Researcher: The target is the KH-like domain of the GTPase Der from Halorhodospira halophila: RDLATPELNDALQEALANHQPPLSRGRRIKLRYAHQGGHNPPVIVIHGNQVQRLPRAYMRYLENFFRDTFDLYGTPVRIECRASD

The starting binder is a nanobody: QVQLVESGGGLVQPGGSLRLSCVASGFTDFMFRKGYMGWFRQAPGKEREGLSRISGGSDPDTSYSDSVKGRFTISRDNAKNTVYLQMNSLKPEDTAVYYCARWHKGGGLGSTPSYWGQGTQVTVSS

Modelled complex:
């Protein structure tokens, strides 16, 4: 399924507004932008600072958030985080 | 950036009616239609109270707090990125600042919204 980049970034910003990521090493983990990295299964790539340090619980929160937003029930949704630092 | 902007507040006599509007900007049309929208209010010296919530999609579900059920009606116009609150049979106890709010999904009126508007004052007084 094709996930449009503007819609992915709207969803990312709402996910952050709803539940911000935790601190790591005294600094907020920053999720800066998203795009699709694959289609079958859907892969959502999130770029940011310290994103490799996101807790498993937060990753699960994001997966559920995107699954609900894009009606991806019954489809594995994979999030890949890529550090910009 | 996402903004929710309320309008339609004002002074009204007991028994009167008002229609509040909330225009959402900074969303794609897709994201506006997916989200739950709702209304809260806060009277002086009281905690913010959830009043009504409307789901996304083409056949939306609505819910109301007991304090406004039967008097207030929530609706949305997805073509205009707008949600409404029709308030009938207004009482002095309805005097408050009314806030538009948005949730991603899930939870009832007690859950925390992702976005809030700035509020519009409604005063019910003779």
């Amino acid at each position: 399924r094709d996930l449009a980049t503007p819609e992915l970034n709207d969803a990312l910003q709402e996910a952050l507004a709803n539940h911000q990521p935790p601190l790591s090493r005294g600094r907020r983990i920053k999720l800066r932008y998203a795009h699709q990295g694959g289609h079958n299964p859907p892969v959502i790539v999130i770029h940011g600072n310290q994103v490799q340090r996101l807790p498993r619980a937060y990753m699960r929160y994001l997966e559920n958030f995107f699954r609900d937003t894009f009606d991806l029930y019954g489809t594995p949704v994979r999030i890949e985080c890529r550090a910009s630092d | 950036q996402v903004q929710l902007v309320e309008s339609g507040g004002g002074l009204v006599q007991p028994g009167g009616s008002l229609r509040l509007s909330c225009v959402a900007s900074g969303f794609t049309d897709f994201m506006f239609r997916k989200g739950y929208m709702g209304w809260f209010r806060q009277a002086p010296g009281k905690e913010r109270e959830g009043l009504s919530r409307i789901s996304g999609g083409s056949d939306p579900d609505t819910s109301y707090s007991d304090s406004v059920k039967g008097r207030f009606t929530i609706s949305r116009d997805n073509a205009k990125n707008t949600v409404y609150l029709q308030m009938n049979s207004l009482k002095p106890e309805d005097t408050a600042v009314y806030y538009c709010a948005r949730w991603h999904k899930g939870g009832g009126l007690g859950s925390t919204p992702s976005y809030w508007g700035q509020g519009t004052q409604v005063t019910v007084s003779s």

How does it sit?

Modeller: Every structure and outcome here is computed rather than measured. With each chain numbered sequentially, the nanobody's CDR1 and CDR3 loops meet a largely helical surface. There the target's acidic Glu7, Asp10, Glu14, Asp68 and Asp71 mix with its nonpolar Pro6, Ala11, Phe65 and Phe70.

Researcher: What does S114A do in CDR3?

Modeller: It scores below the starting design. Ser114 rests against the target's Glu14 and Asn18, polar neighbours that may suit its hydroxyl. The alanine mutant cannot be placed reliably, so its contacts are unknown.

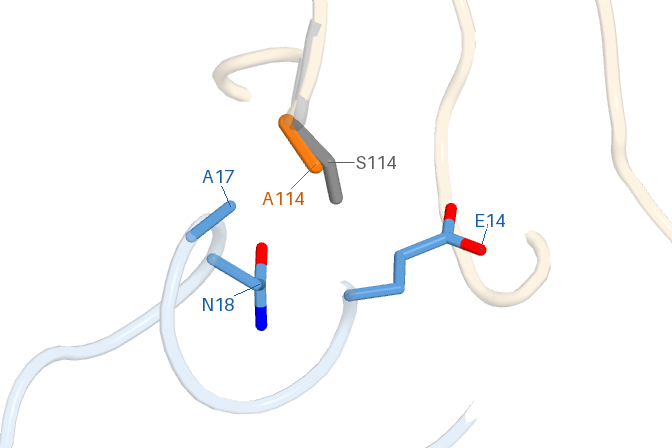
S114A is overlaid on the earlier pose, with the old side chain gray, the new orange, and target Glu14, Ala17 and Asn18 blue. Dashes in these pictures mark polar contacts in a single prediction; the text goes by what most predictions agree on, which may be fewer bonds.

Researcher: And T28F, in CDR1?

Modeller: That change is predicted to be harmful. Thr28 touches the target's Pro6, Glu7 and Asp10, hydrogen-bonding to Asp10 through both backbone and side chain. Phenylalanine adds bulk and lacks the hydroxyl, either of which could matter, but its placement is uncertain.

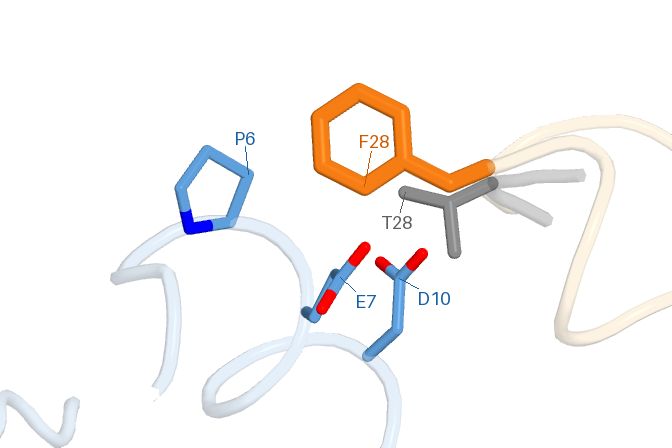
T28F with target Pro6, Glu7 and Asp10.

Researcher: What about K34Y, in the same loop?

Modeller: The mutant scores below the start. Lys34 touches the target's Thr69 and forms a salt bridge with Asp71. No dependable arrangement emerges with tyrosine, which has no positive charge to offer that acid.

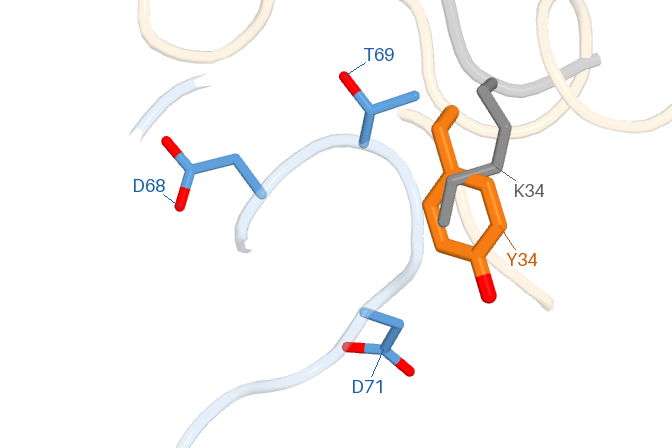
K34Y with target Asp68, Thr69 and Asp71.

Researcher: And K34H?

Modeller: It is also predicted to be harmful, and its contacts are unresolved. Histidine is shorter than lysine and mostly neutral, so it probably cannot replace the bridge to the target's Asp71.

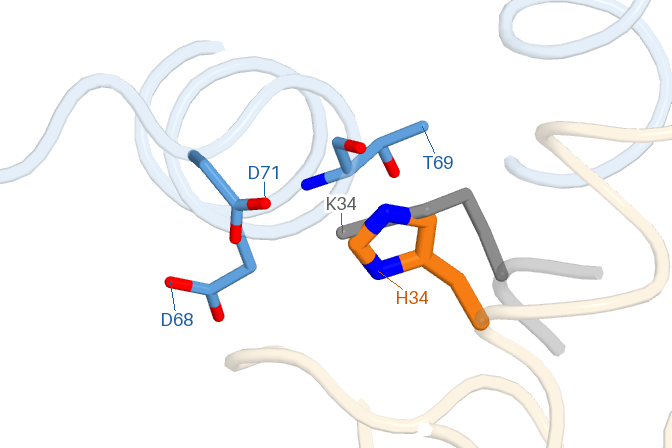
K34H beside target Asp68, Thr69 and Asp71.

Researcher: How does T28A fare?

Modeller: It scores below the start, with no trustworthy pose. Alanine cannot make threonine's side-chain hydrogen bond to the target's Asp10. Since small and large replacements both lose ground, the missing hydroxyl is a likelier shared cause than crowding.

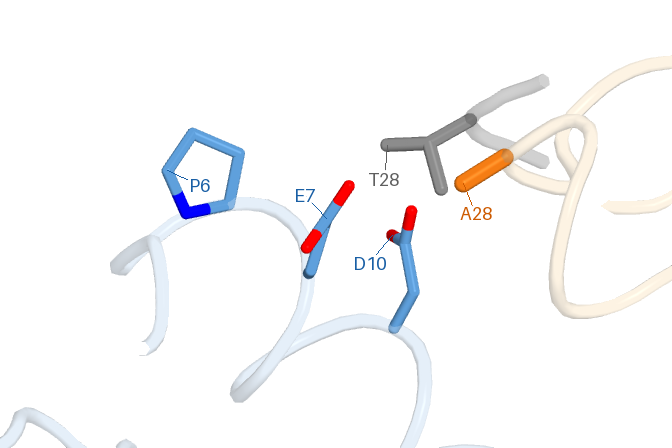
T28A with target Pro6, Glu7 and Asp10.

Researcher: What happens with F30K, in CDR1?

Modeller: The change is predicted to be harmful. Phe30 lies against the target's Glu7, Thr69 and Phe70. Lysine might in principle pair with Glu7, but the ring's nonpolar surface seems to matter more. The mutant's own geometry is uncertain.

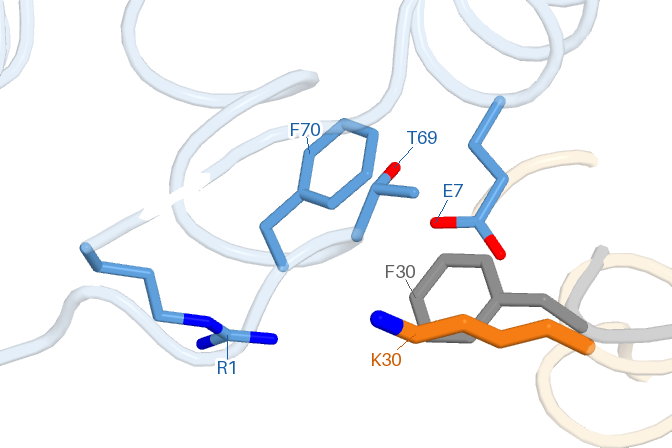
F30K overlaid on the earlier pose, with target Arg1, Glu7, Thr69 and Phe70.

Researcher: And F30H?

Modeller: This too scores below the start and cannot be positioned reliably. Histidine keeps a ring, but a smaller, more polar one, plausibly a poorer partner for the target's Phe70.

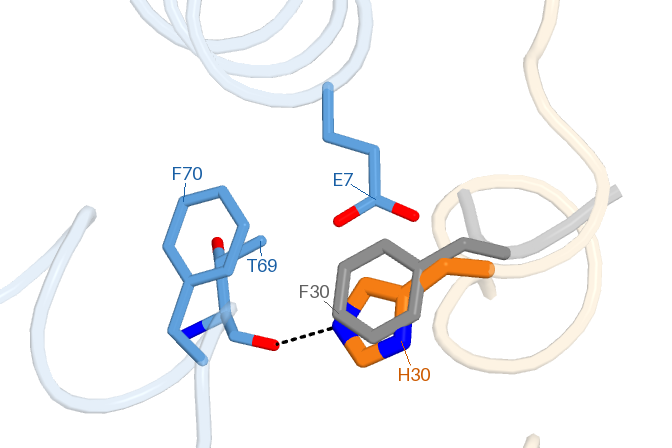
F30H with target Glu7, Thr69 and Phe70.

Researcher: What about F27R, also in CDR1?

Modeller: It is predicted to be harmless, scoring about level, so the start remains the working design. Phe27 only grazes the target's Asp10 and Glu14, whereas arginine leans on Asp10 and forms a salt bridge with Glu14. That gain may be offset elsewhere: the binder's Lys34 loses packing against target Thr69, as do its Arg102 and Ser114 against Glu14.

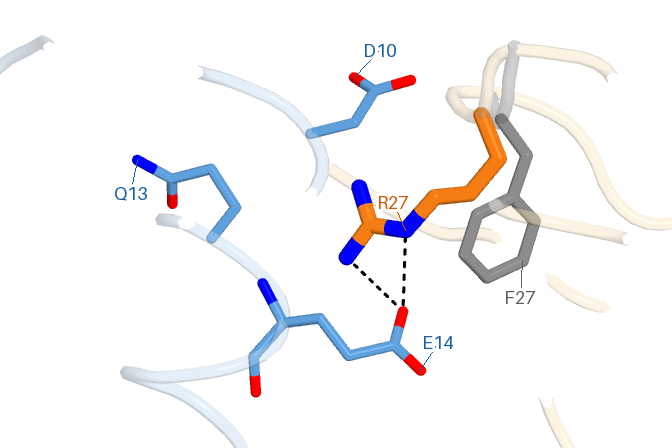
F27R with target Asp10, Gln13 and Glu14.

Researcher: And F27M?

Modeller: It scores above the start and becomes the working design. Methionine just brushes the target's Asp10 and no longer reaches Glu14. The binder's Lys34 and Ser114 lose contact with target Thr69 and Asn18, respectively. These contacts do not explain the gain.

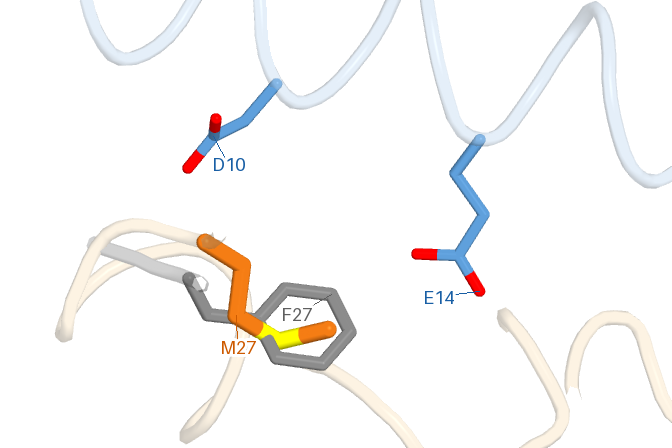
F27M with target Asp10 and Glu14.

Researcher: With Met27 in place, what does F30R do?

Modeller: The mutant scores far below the working design. Its pose is unsettled, but as with lysine, a flexible charged chain probably substitutes poorly for the ring against the target's Glu7, Thr69 and Phe70.

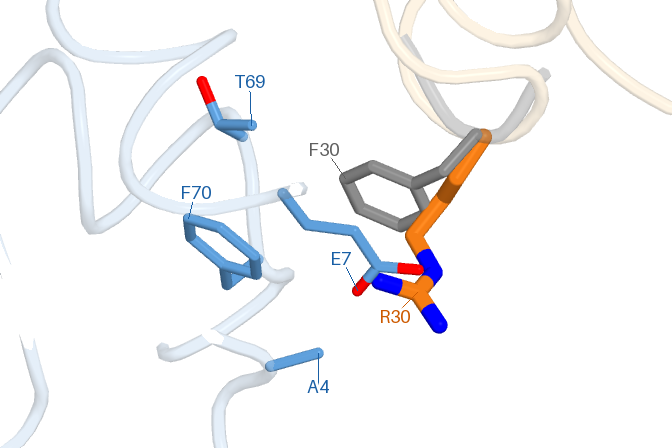
F30R overlaid on the earlier pose, with target Ala4, Glu7, Thr69 and Phe70.

Researcher: And R102K, in CDR3?

Modeller: That is predicted to be very harmful. Arg102 lies against the target's Glu14 and forms a salt bridge with it. Lysine keeps the charge, which suggests that arginine's reach or broad hydrogen-bonding tip matters, though there is no reliable mutant structure to confirm it.

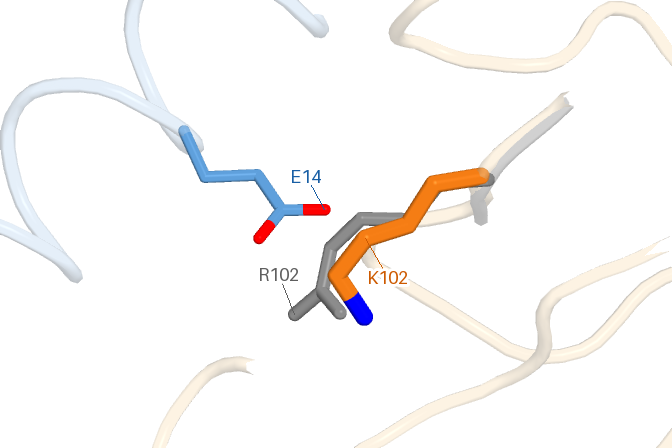
R102K overlaid on the earlier pose, with target Glu14.

Researcher: How about F30W?

Modeller: It is predicted to be helpful and joins Met27 in the working design. Tryptophan meets the same target residues, Glu7, Thr69 and Phe70, and its larger ring system may cover them more fully. The binder's Lys34 trades its bridge to target Asp71 for contact with Thr69 and a hydrogen bond to that residue's backbone. Binder Ser114 reaches target Ala17, while binder Thr28 and Met31 lose touch with target Pro6 and Thr69, respectively.

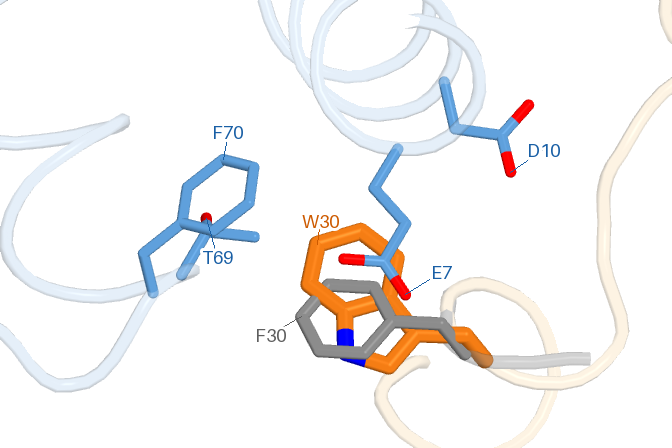
F30W with target Glu7, Asp10, Thr69 and Phe70.

Researcher: What does K105R do in CDR3?

Modeller: It scores below the working design. Lys105 makes only glancing contact with the target's Asp68 at this stage, while arginine forms a salt bridge with it. That looks favorable, so the contacts leave the drop unexplained.

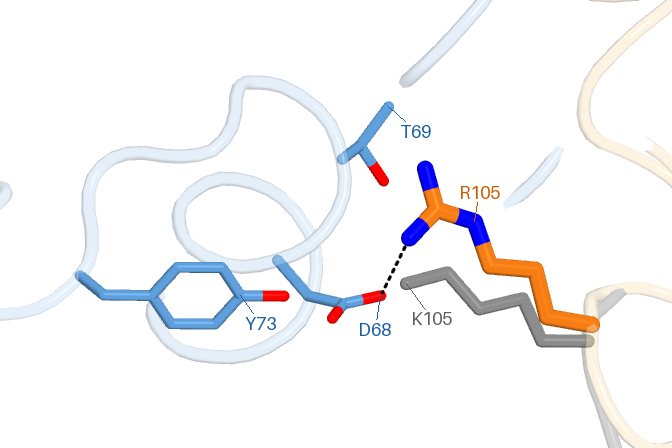
K105R with target Asp68, Thr69 and Tyr73.

Researcher: And M31Y, in CDR1?

Modeller: This mutant scores far above the working design and replaces it. Met31 touches the target's Asp10, Ala11 and Glu14. Tyrosine keeps those, adds Thr69 and hydrogen-bonds to Glu14, so a broad ring tipped with a hydroxyl seems well matched to this partly nonpolar, partly acidic patch.

Elsewhere, binder Thr28 regains target Pro6, and binder Lys34 swaps target Thr69 for the Asp71 bridge again. The binder's His104 exchanges packing against Glu14 for a backbone hydrogen bond to it.

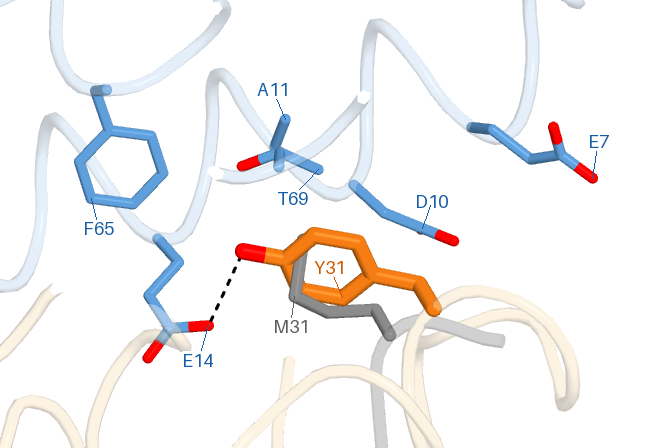
M31Y with target Glu7, Asp10, Ala11, Glu14, Phe65 and Thr69.

Researcher: What about S114D?

Modeller: The change is predicted to be very harmful. Ser114 now touches and hydrogen-bonds to the target's Glu14. Aspartate puts a negative charge beside that acid, making repulsion the likely cause. The binder's Lys105 also shifts its salt bridge from target Asp71 to Asp68, and binder His104 settles against Glu14.

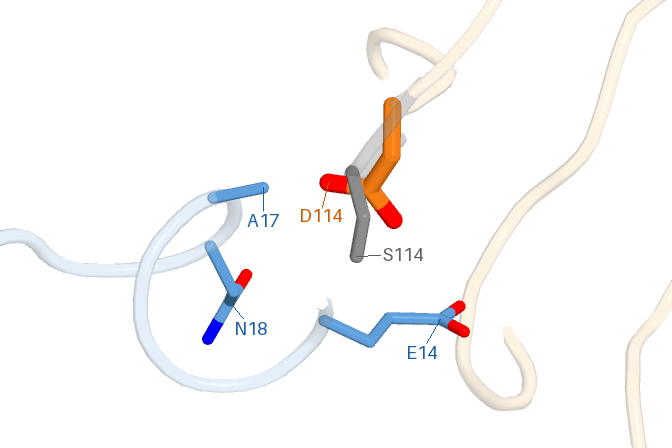
S114D with target Glu14, Ala17 and Asn18.

Researcher: And T28S?

Modeller: It scores below the working design. Serine keeps threonine's hydrogen bonds to the target's Asp10 but loses the snug fit against Pro6 and Asp10. This suggests that threonine's methyl group contributes alongside its hydroxyl.

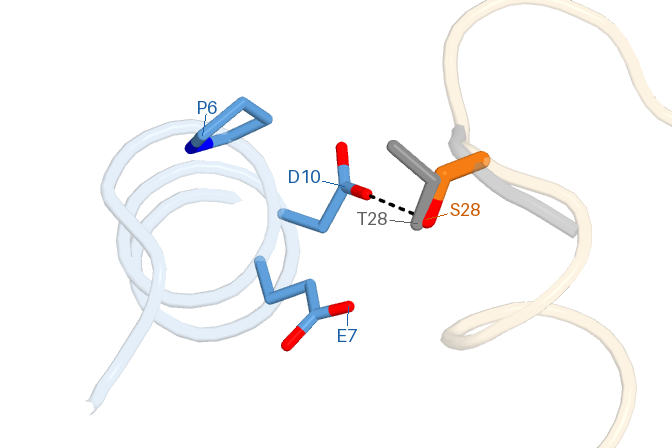
T28S with target Pro6, Glu7 and Asp10.

Researcher: Which design comes out best overall?

Modeller: The one carrying F27M, F30W and M31Y, which scores far above the start and has a confidently predicted interface: QVQLVESGGGLVQPGGSLRLSCVASGMTDWYFRKGYMGWFRQAPGKEREGLSRISGGSDPDTSYSDSVKGRFTISRDNAKNTVYLQMNSLKPEDTAVYYCARWHKGGGLGSTPSYWGQGTQVTVSS

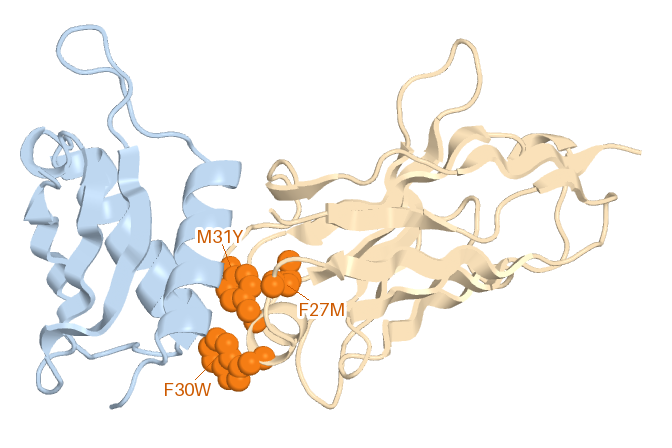
The whole final complex, with the target pale blue, the binder pale orange, and the side chains from F27M, F30W and M31Y as orange spheres.

Researcher: So what does this target want from a binder?

Modeller: In CDR1, the predictions favor large aromatics: Trp30 against the target's Glu7, Thr69 and Phe70, and Tyr31 covering target Ala11 while hydrogen-bonding to Glu14. They favor Thr28, with both hydroxyl and methyl, beside target Asp10 and Pro6, and positive Lys34 opposite target Asp71. Met27 is preferred for unclear reasons.

In CDR3, they favor Arg102 for a salt bridge and neutral Ser114 for a hydrogen bond, both to the target's Glu14, with Lys105 near target Asp68 and Asp71. The binder's His104 and Tyr115 add packing and hydrogen bonds, though no mutant tests them.

The predictions argue against charged or smaller polar side chains at binder position 30, losing the charge at 34, and placing an acid at 114. Even the conservative swaps T28S, R102K and K105R are disfavored, so shape appears to matter here alongside charge and polarity.